# Editing a minibinder against MraZ

The target is the transcriptional regulator MraZ from Actinomycetota.

Target sequence: MLLGAFEHTIDDKSRLTLPAKFREALSGGVVLTYGMDGCLYCYPRADWERVVEQRLAGLDPFSREGRLMQRYFFGGASETEPDKQGRVVVPAALAKSVGLGREVVVAGVRDHLEVWGRDAWNEHLREIEGSAEHVAERLATQRD

Starting binder sequence: SEEFFEKLDRVNDELMPRFIRMAEEGQAEKVADPDFLEREIEEGMREEGIDPERNRVMVRLLLVFIRWALRVWAERAAQ

Co-folded model of the target and the binder:
């Protein structure tokens, strides 16, 4: 289980340094795509087609919902390989789509990375902290 | 862009009925061949003015989508 958030920057050549923890798993290539919460996801290339198939499972490819998911994947996917320093190019269109500036947070989420703009990450953290406090309050009131 | 996604939709919309018809007419093995599907996808993209060599990820995504739709169609036809 990979946990951690790492503050990074996107350099002058639009490259993002991958956290060292993930470089071996991503050394065979990565796919950058839309995330679900206004971030980018970074998957190992070897897993990408399986991830798409899993997200499509149970959907009807001939329905409006199935077509919207196809467009979602069309709009966001970019394949690249990390350089020797573990850096990947972030396409400008993808960065703009989720509001990435130069200051980003890279978060490990088990089998992929999430790339957030710094402000969006701080907002996301506040939402998470609020939810965790709510859960903790319910657990405390249910103790016997 | 929106125009780019509309072109990809048209590629899918033209290919899927043809592949389904091919499967119905006894060519199921051909539409199960990913190399054949990939070549047809590339040609369809070129007809829309999209260079498949500069858009390899989109070729791969269309291949996944088409194989997924053919699989679902075949499952329903078998019921």
């Amino acid at each position: 289980m990979l946990l951690g958030a790492f503050e990074h920057t996107i350099d002058d050549k639009s490259r993002l340094t991958l956290p060292a923890k993930f470089r071996e798993a991503l050394s065979g290539g990565v796919v950058l795509t839309y995330g679900m919460d206004g971030c980018l996801y970074c998957y190992p290339r070897a897993d990408w087609e399986r991830v798409v198939e899993q997200r499509l499972a149970g959907l009807d490819p001939f329905s409006r919902e199935g077509r919207l998911m196809q467009r979602y994947f069309f709009g966001g996917a970019s394949e690249t390989e990390p350089d020797k320093q573990g850096r990947v190019v972030v396409p400008a269109a993808l960065a703009k789509s989720v509001g990435l500036g130069r200051e980003v947070v890279v978060a490990g989420v088990r089998d992929h990375l999430e790339v957030w703009g710094r402000d969006a990450w701080n907002e996301h953290l506040r939402e998470i902290e609020g939810s965790a406090e709510h859960v903790a309050e319910r657990l405390a009131t249910q103790r016997d | 862009s929106e125009e780019f996604f509309e072109k990809l939709d048209r590629v899918n919309d033209e290919l899927m009925p043809r592949f389904i018809r091919m499967a119905e007419e006894g060519q199921a093995e051909k539409v199960a061949d990913p190399d054949f599907l990939e070549r047809e996808i590339e040609e369809g993209m070129r007809e829309e003015g999209i260079d498949p060599e500069r858009n390899r990820v989109m070729v791969r995504l269309l291949l996944v989508f088409i194989r997924w739709a053919l699989r679902v169609w075949a499952e329903r036809a078998a019921q």

Nothing here is measured: every structure and every outcome comes from a computational prediction.

## E to D at position 2

The starting design is the first incumbent. Its E2, in helix 1, only grazes target R71. Shortening it to D is computed to be unfavorable, and the edit is dropped. The mutant cannot be placed reliably on the target, which so marginal a contact does not explain.

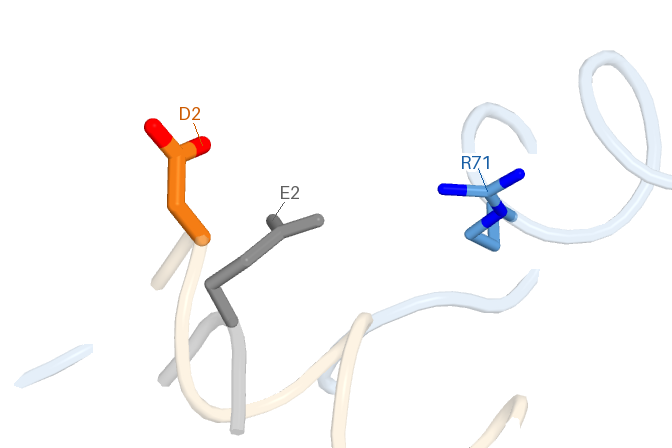
E to D at position 2 near target R71, with the old side chain gray, the new one orange and the target's residues blue. In every panel, a dashed line is a polar contact in that particular model; the text counts only contacts that most of the models share.

## M to G at position 58

Binder M58, in helix 4, rests against target F74. The G mutant underperforms in silico, so M58 stays. No dependable bound arrangement emerges. Glycine removes the nonpolar side chain and tends to loosen helices, and either effect could be responsible.

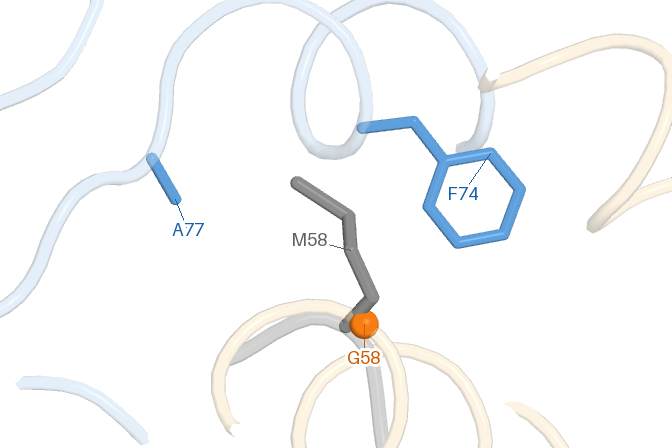
M to G at position 58, with the mutant laid onto the incumbent's pose beside target F74 and A77.

## D to M at position 9

In helix 1, binder D9 forms salt bridges with target R67 and R71. The M mutant outperforms the starting design in silico and becomes the incumbent. M9 lies against target R67, Q70, R71 and F74, while binder R60 gains packing against target E49. The longer, flexible side chain probably helps by reaching along the arginine stems to the aromatic ring.

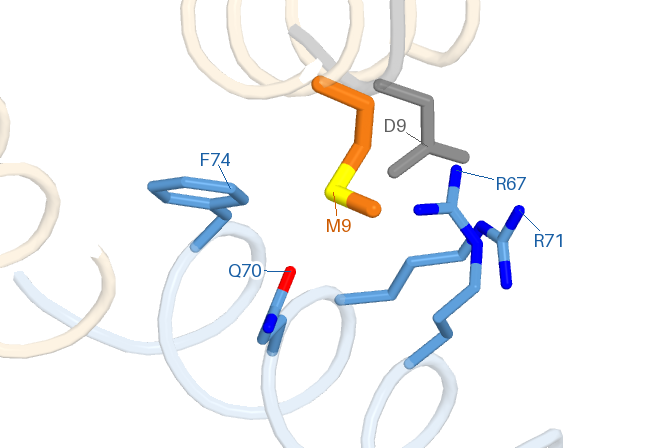
D to M at position 9, with target R67, Q70, R71 and F74.

## L to I at position 61 and W to H at position 68

Both residues belong to binder helix 4. L61 sits among target W48, V52, F73 and F74, and W68 covers target L56, L59, D60, P61, G66 and Q70. The pair is expected to hurt badly and is discarded. The mutant has no trustworthy placement. Isoleucine branches closer to the backbone and histidine offers less nonpolar surface, so either could spoil the fit.

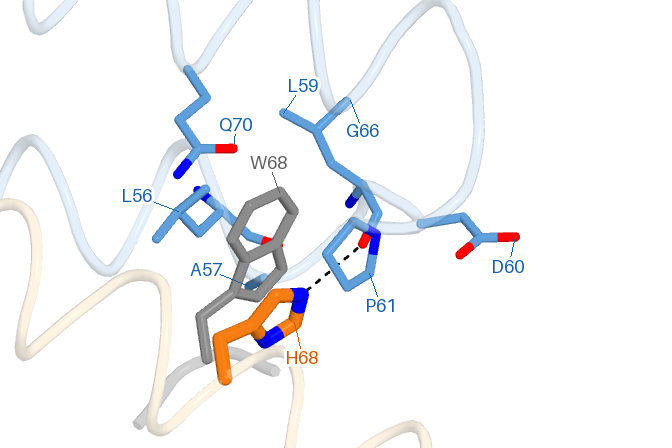
W to H at position 68, with target L56, A57, L59, D60, P61, G66 and Q70.

## R to Q at position 76

Near the end of helix 4, binder R76 makes a salt bridge with D60 in a target loop. Glutamine is computed to be unfavorable, and R76 remains. Q76 merely brushes target D60 and F62. The lost charge pair likely outweighs a new contact between binder M58 and target A77.

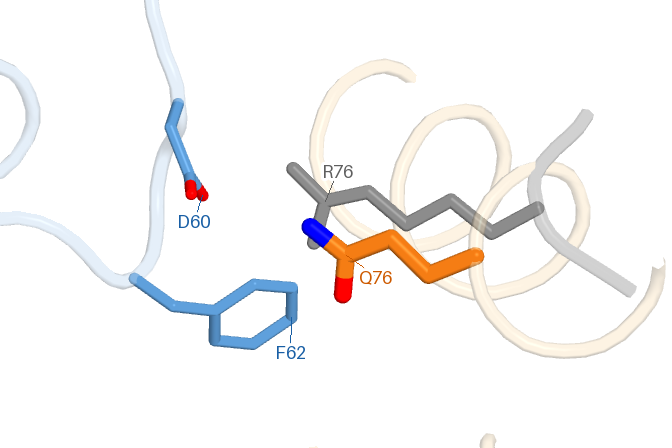
R to Q at position 76, with target D60 and F62.

## R to P at position 60

Binder R60, in helix 4, lies along target E49 and pairs with its charge. With proline, the design underperforms in silico, leaving the incumbent in place. P60 still touches target E49, but the salt bridge is gone and binder L61 loses target W48. Proline lacks a backbone hydrogen bond donor, so a distorted helix is a plausible cause.

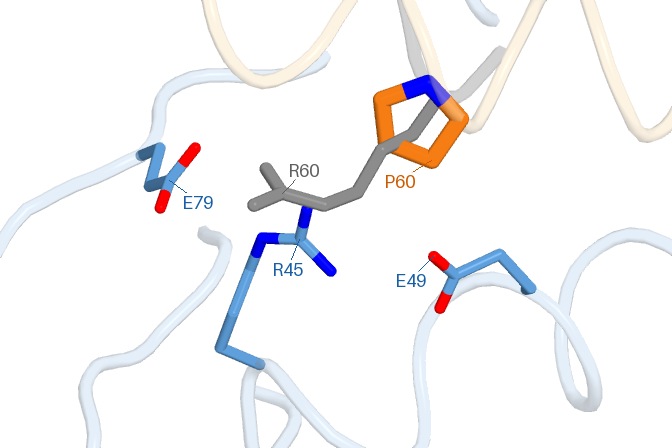
R to P at position 60, with target R45, E49 and E79.

## V to I at position 72 and R to V at position 76

In binder helix 4, V72 leans on target P61 and R76 pairs with target D60. Together the edits are expected to hurt, and neither is kept. I72 still meets target P61, but V76 finds no lasting partner. Binder M58 gains target A77, and binder W68 hydrogen bonds to the backbone of target L59. The missing salt bridge is again a likely cost, though I72 may contribute.

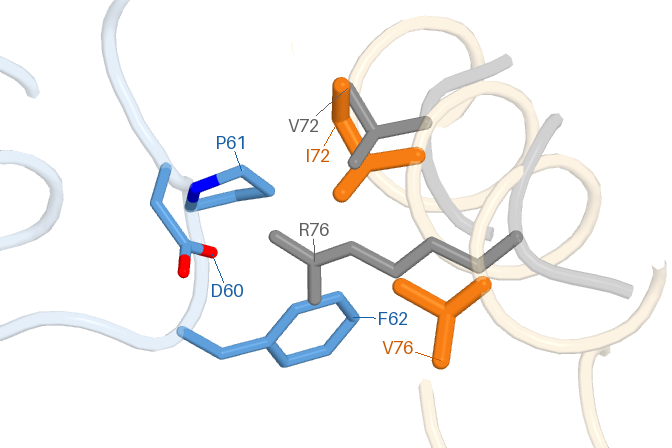
V to I at position 72 and R to V at position 76, with target D60, P61 and F62.

## D to L at position 13

Binder D13, in helix 1, forms a salt bridge with target R67. The L mutant underperforms in silico and is set aside. L13 makes no consistent contact with the target. Binder N12 gains a hydrogen bond to target Q70 and binder V57 reaches target W48, but these apparently cannot replace the charge pair.

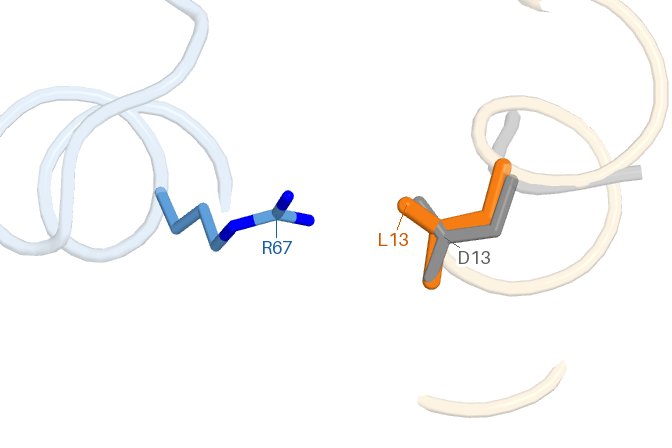
D to L at position 13, with target R67.

## V to I at position 64

From helix 4, binder V64 contacts target E49 and V52. Isoleucine is computed to be favorable and joins the incumbent. I64 has the same partners, and binder V57 now touches target W48. The extra carbon probably fills the space against the target helix better while preserving the branched shape.

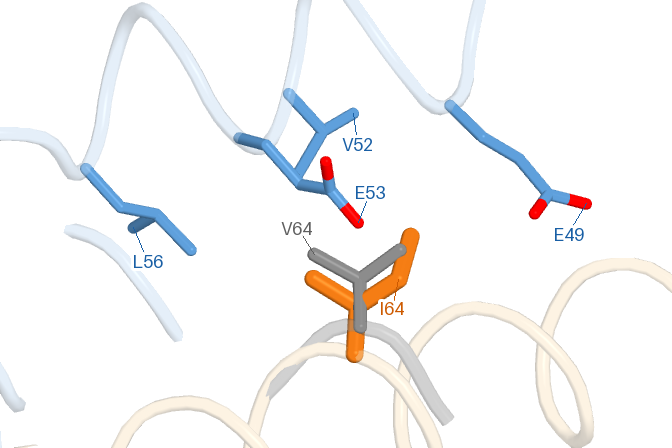
V to I at position 64, with target E49, V52, E53 and L56.

## M to Y at position 9 and D to A at position 13

In this incumbent's helix 1, M9 touches target R71 and F74, and D13 pairs with target R67. The double mutant underperforms in silico and is not retained. Y9 holds only target R71, and A13 has no stable contact. Losing the salt bridge may be enough to explain this, although the rigid tyrosine could also fit poorly.

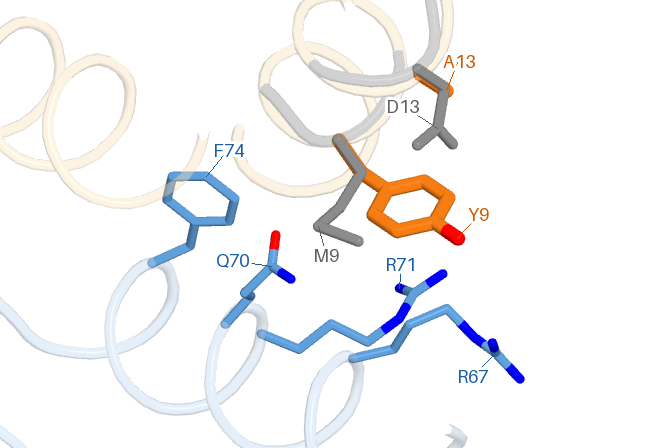
M to Y at position 9 and D to A at position 13, with target R67, Q70, R71 and F74.

## M to T at position 16 and V to L at position 57

Binder M16, in helix 1, has no persistent target partner in the incumbent, while V57, in helix 4, touches target W48 and E79. The combination is expected to help, and both edits carry forward. T16 only skims target F62, whereas L57 spreads across target V31, W48, A77, S78 and E79. Binder M9 regains target R67, binder W73 loses target F62, and binder R60 comes close to the similarly charged target R45. Wider coverage of the target's strands is the likeliest benefit, but neither edit is tested alone.

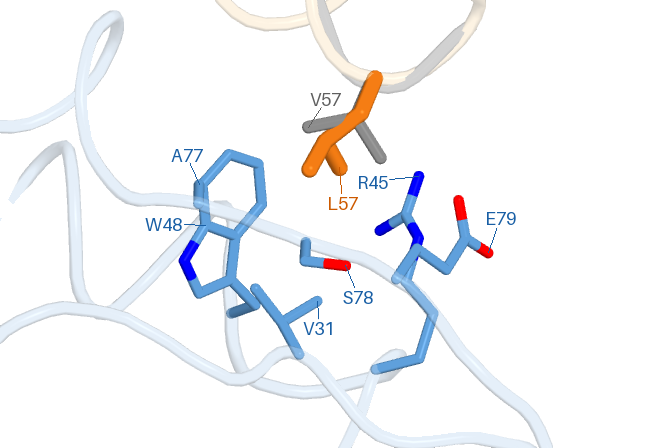
V to L at position 57, with target V31, R45, W48, A77, S78 and E79.

## L to M at position 57

Binder L57 now covers target V31, W48, A77, S78 and E79. Methionine is computed to be roughly neutral, so the incumbent keeps L57. M57 reaches the same residues, suggesting that either long nonpolar side chain serves. Elsewhere, binder M9 loses target R67 and binder L61 loses target W48, while binder R60 no longer crowds target R45.

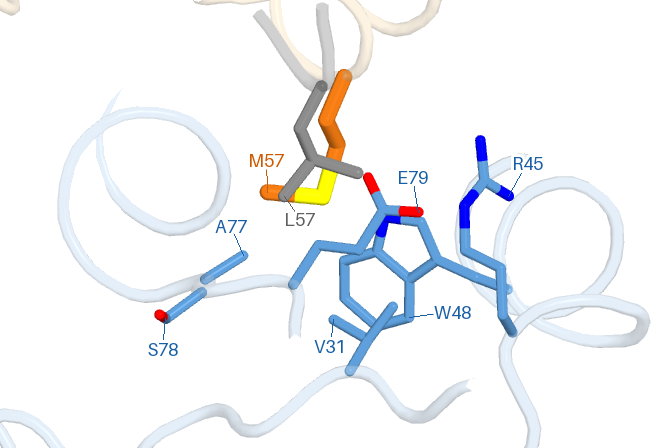
L to M at position 57, with target V31, R45, W48, A77, S78 and E79.

## M to E at position 9

Binder M9 lies across target R67, Q70, R71 and F74. The E mutant performs on a par in silico, and M9 stays. E9 makes salt bridges with target R67 and R71. Binder N12 gains a hydrogen bond to target Q70, and binder L57 loses target S78. Since E matches M where the shorter D falls behind, reach seems to matter more than charge.

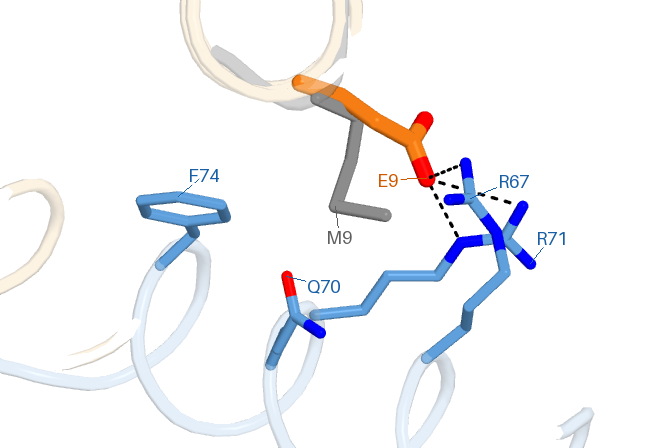
M to E at position 9, with target R67, Q70, R71 and F74.

## L to W at position 8 and M to F at position 58

Binder L8 in helix 1 and M58 in helix 4 both press on target F74. This pair is computed to be strongly unfavorable and is rejected. Both new rings still touch target F74, and F58 adds target A77, but binder M9 loses target R67, R71 and F74. The bulk of one or both rings may push helix 1 out of position.

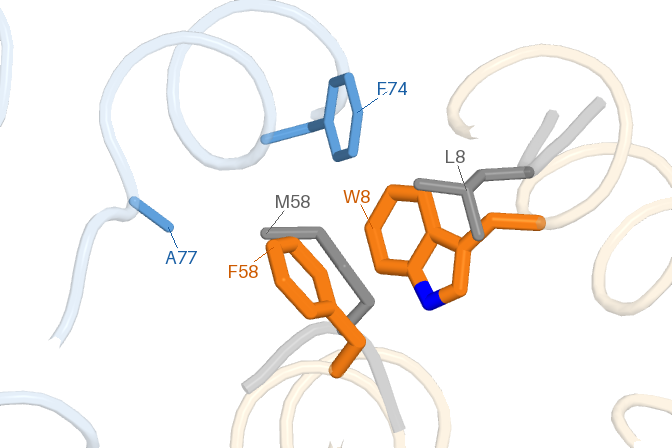
L to W at position 8 and M to F at position 58, with target F74 and A77.

## M to D at position 9 and F to Y at position 65

Binder M9 contacts target R67, Q70, R71 and F74, while binder F65, in helix 4, nestles among target L56, Q70, F73 and F74. The mutant underperforms in silico by a wide margin, and the incumbent stands. The prediction settles on no reliable complex. D9 has already fared worse than M9, and burying a tyrosine hydroxyl in a largely nonpolar site may add to the penalty.

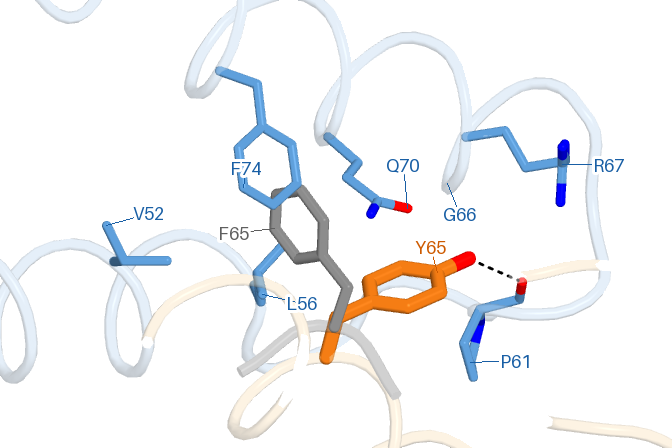
F to Y at position 65, with target V52, L56, P61, G66, R67, Q70 and F74.

## L to F at position 61

Binder L61 fits between target W48, V52, F73 and F74. Phenylalanine is expected to hurt, so leucine stays. F61 keeps those partners and adds target A77, but other contacts shift. Binder R60 and I64 gain target W48, R60 leaves target R45, and binder N12 hydrogen bonds to target Q70. Meanwhile binder I64 loses target V52 and binder M9 loses target R67. The ring is probably too large to fit without disturbing its neighbors.

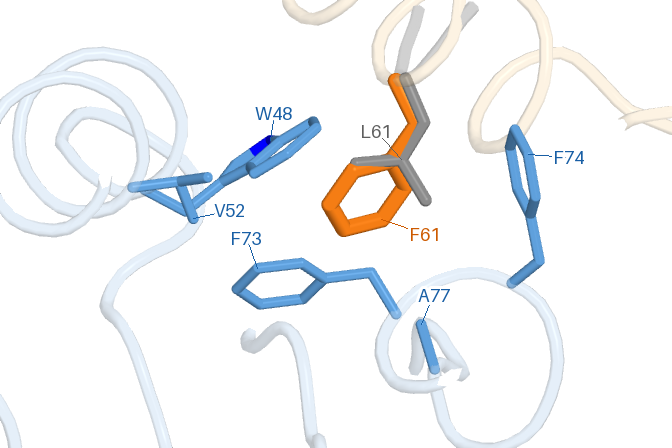
L to F at position 61, with target W48, V52, F73, F74 and A77.

## L to V at position 8 and R to Y at position 60

Binder L8 touches target F74, and binder R60 pairs with target E49 while lying near the positive target R45. These edits are computed to be highly unfavorable, and both are dropped. V8 still reaches target F74, while Y60 loses target E49 and only grazes R45. Binder N12, F65 and V72 gain target Q70, V52 and F62, respectively. The contacts do not readily explain so large an effect, nor show which edit causes it.

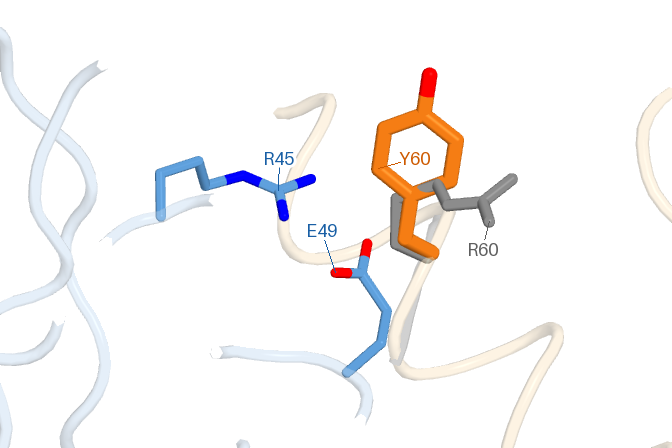
R to Y at position 60, with target R45 and E49.

## F to V at position 5 and R to A at position 60

Binder F5, in helix 1, rests on target R71 and F74. Binder R60 has both its salt bridge to target E49 and its close approach to target R45. The mutant outperforms the incumbent in silico and replaces it. V5 keeps both partners, A60 makes only glancing contact with target R45 and E49, and binder L57 loses target W48. Alanine favors helices and removes a possible repulsion, which may offset the lost bridge, but the smaller residue at position 5 could equally be responsible.

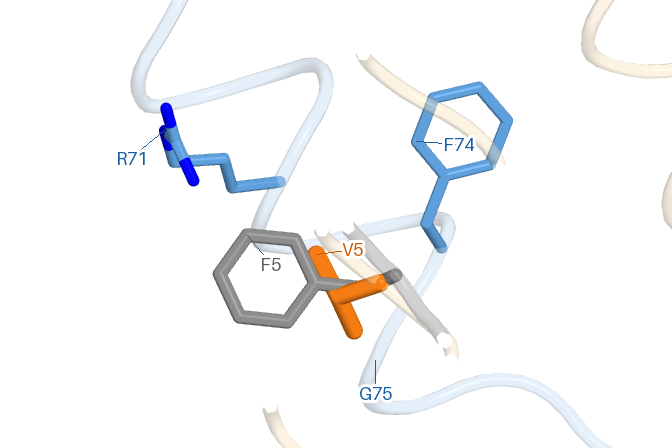
F to V at position 5, with target R71, F74 and G75.

## The resulting design

The best design carries F to V at position 5, D to M at position 9, M to T at position 16, V to L at position 57, R to A at position 60 and V to I at position 64. It far outperforms the starting design in silico, and its interface is predicted with confidence.

Final binder sequence: SEEFVEKLMRVNDELTPRFIRMAEEGQAEKVADPDFLEREIEEGMREEGIDPERNRLMVALLLIFIRWALRVWAERAAQ

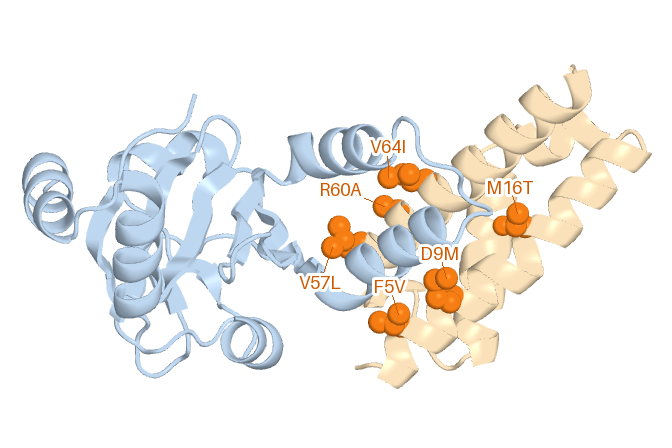
The whole final complex, with the target pale blue, the binder pale orange and the side chains that differ from the start as orange spheres.

## What MraZ wants from a binder

The predictions favor a closely fitted nonpolar core around target F74, supplied by binder V5, L8, M9, M58, L61, L62 and F65. Binder W68, A69 and V72 extend this surface to the target loop around P61. Binder position 61 prefers L to F, and position 64 prefers I to V. Position 57 does equally well with L or M against the target's strands, and position 9 suits a long, flexible side chain, either M or E.

Around that core, the predictions favor keeping an acid at binder position 13 for target R67 and a base at position 76 for target D60. The salt bridge from binder position 60 appears dispensable, at least with A there and V at position 5.

The edits to avoid in helix 4 are glycine at position 58 and proline at position 60. Aromatic bulk at binder positions 8 and 58, I61 with H68, Y65 with D9, and V8 with Y60 are all expected to hurt greatly, though each is tested only as a pair.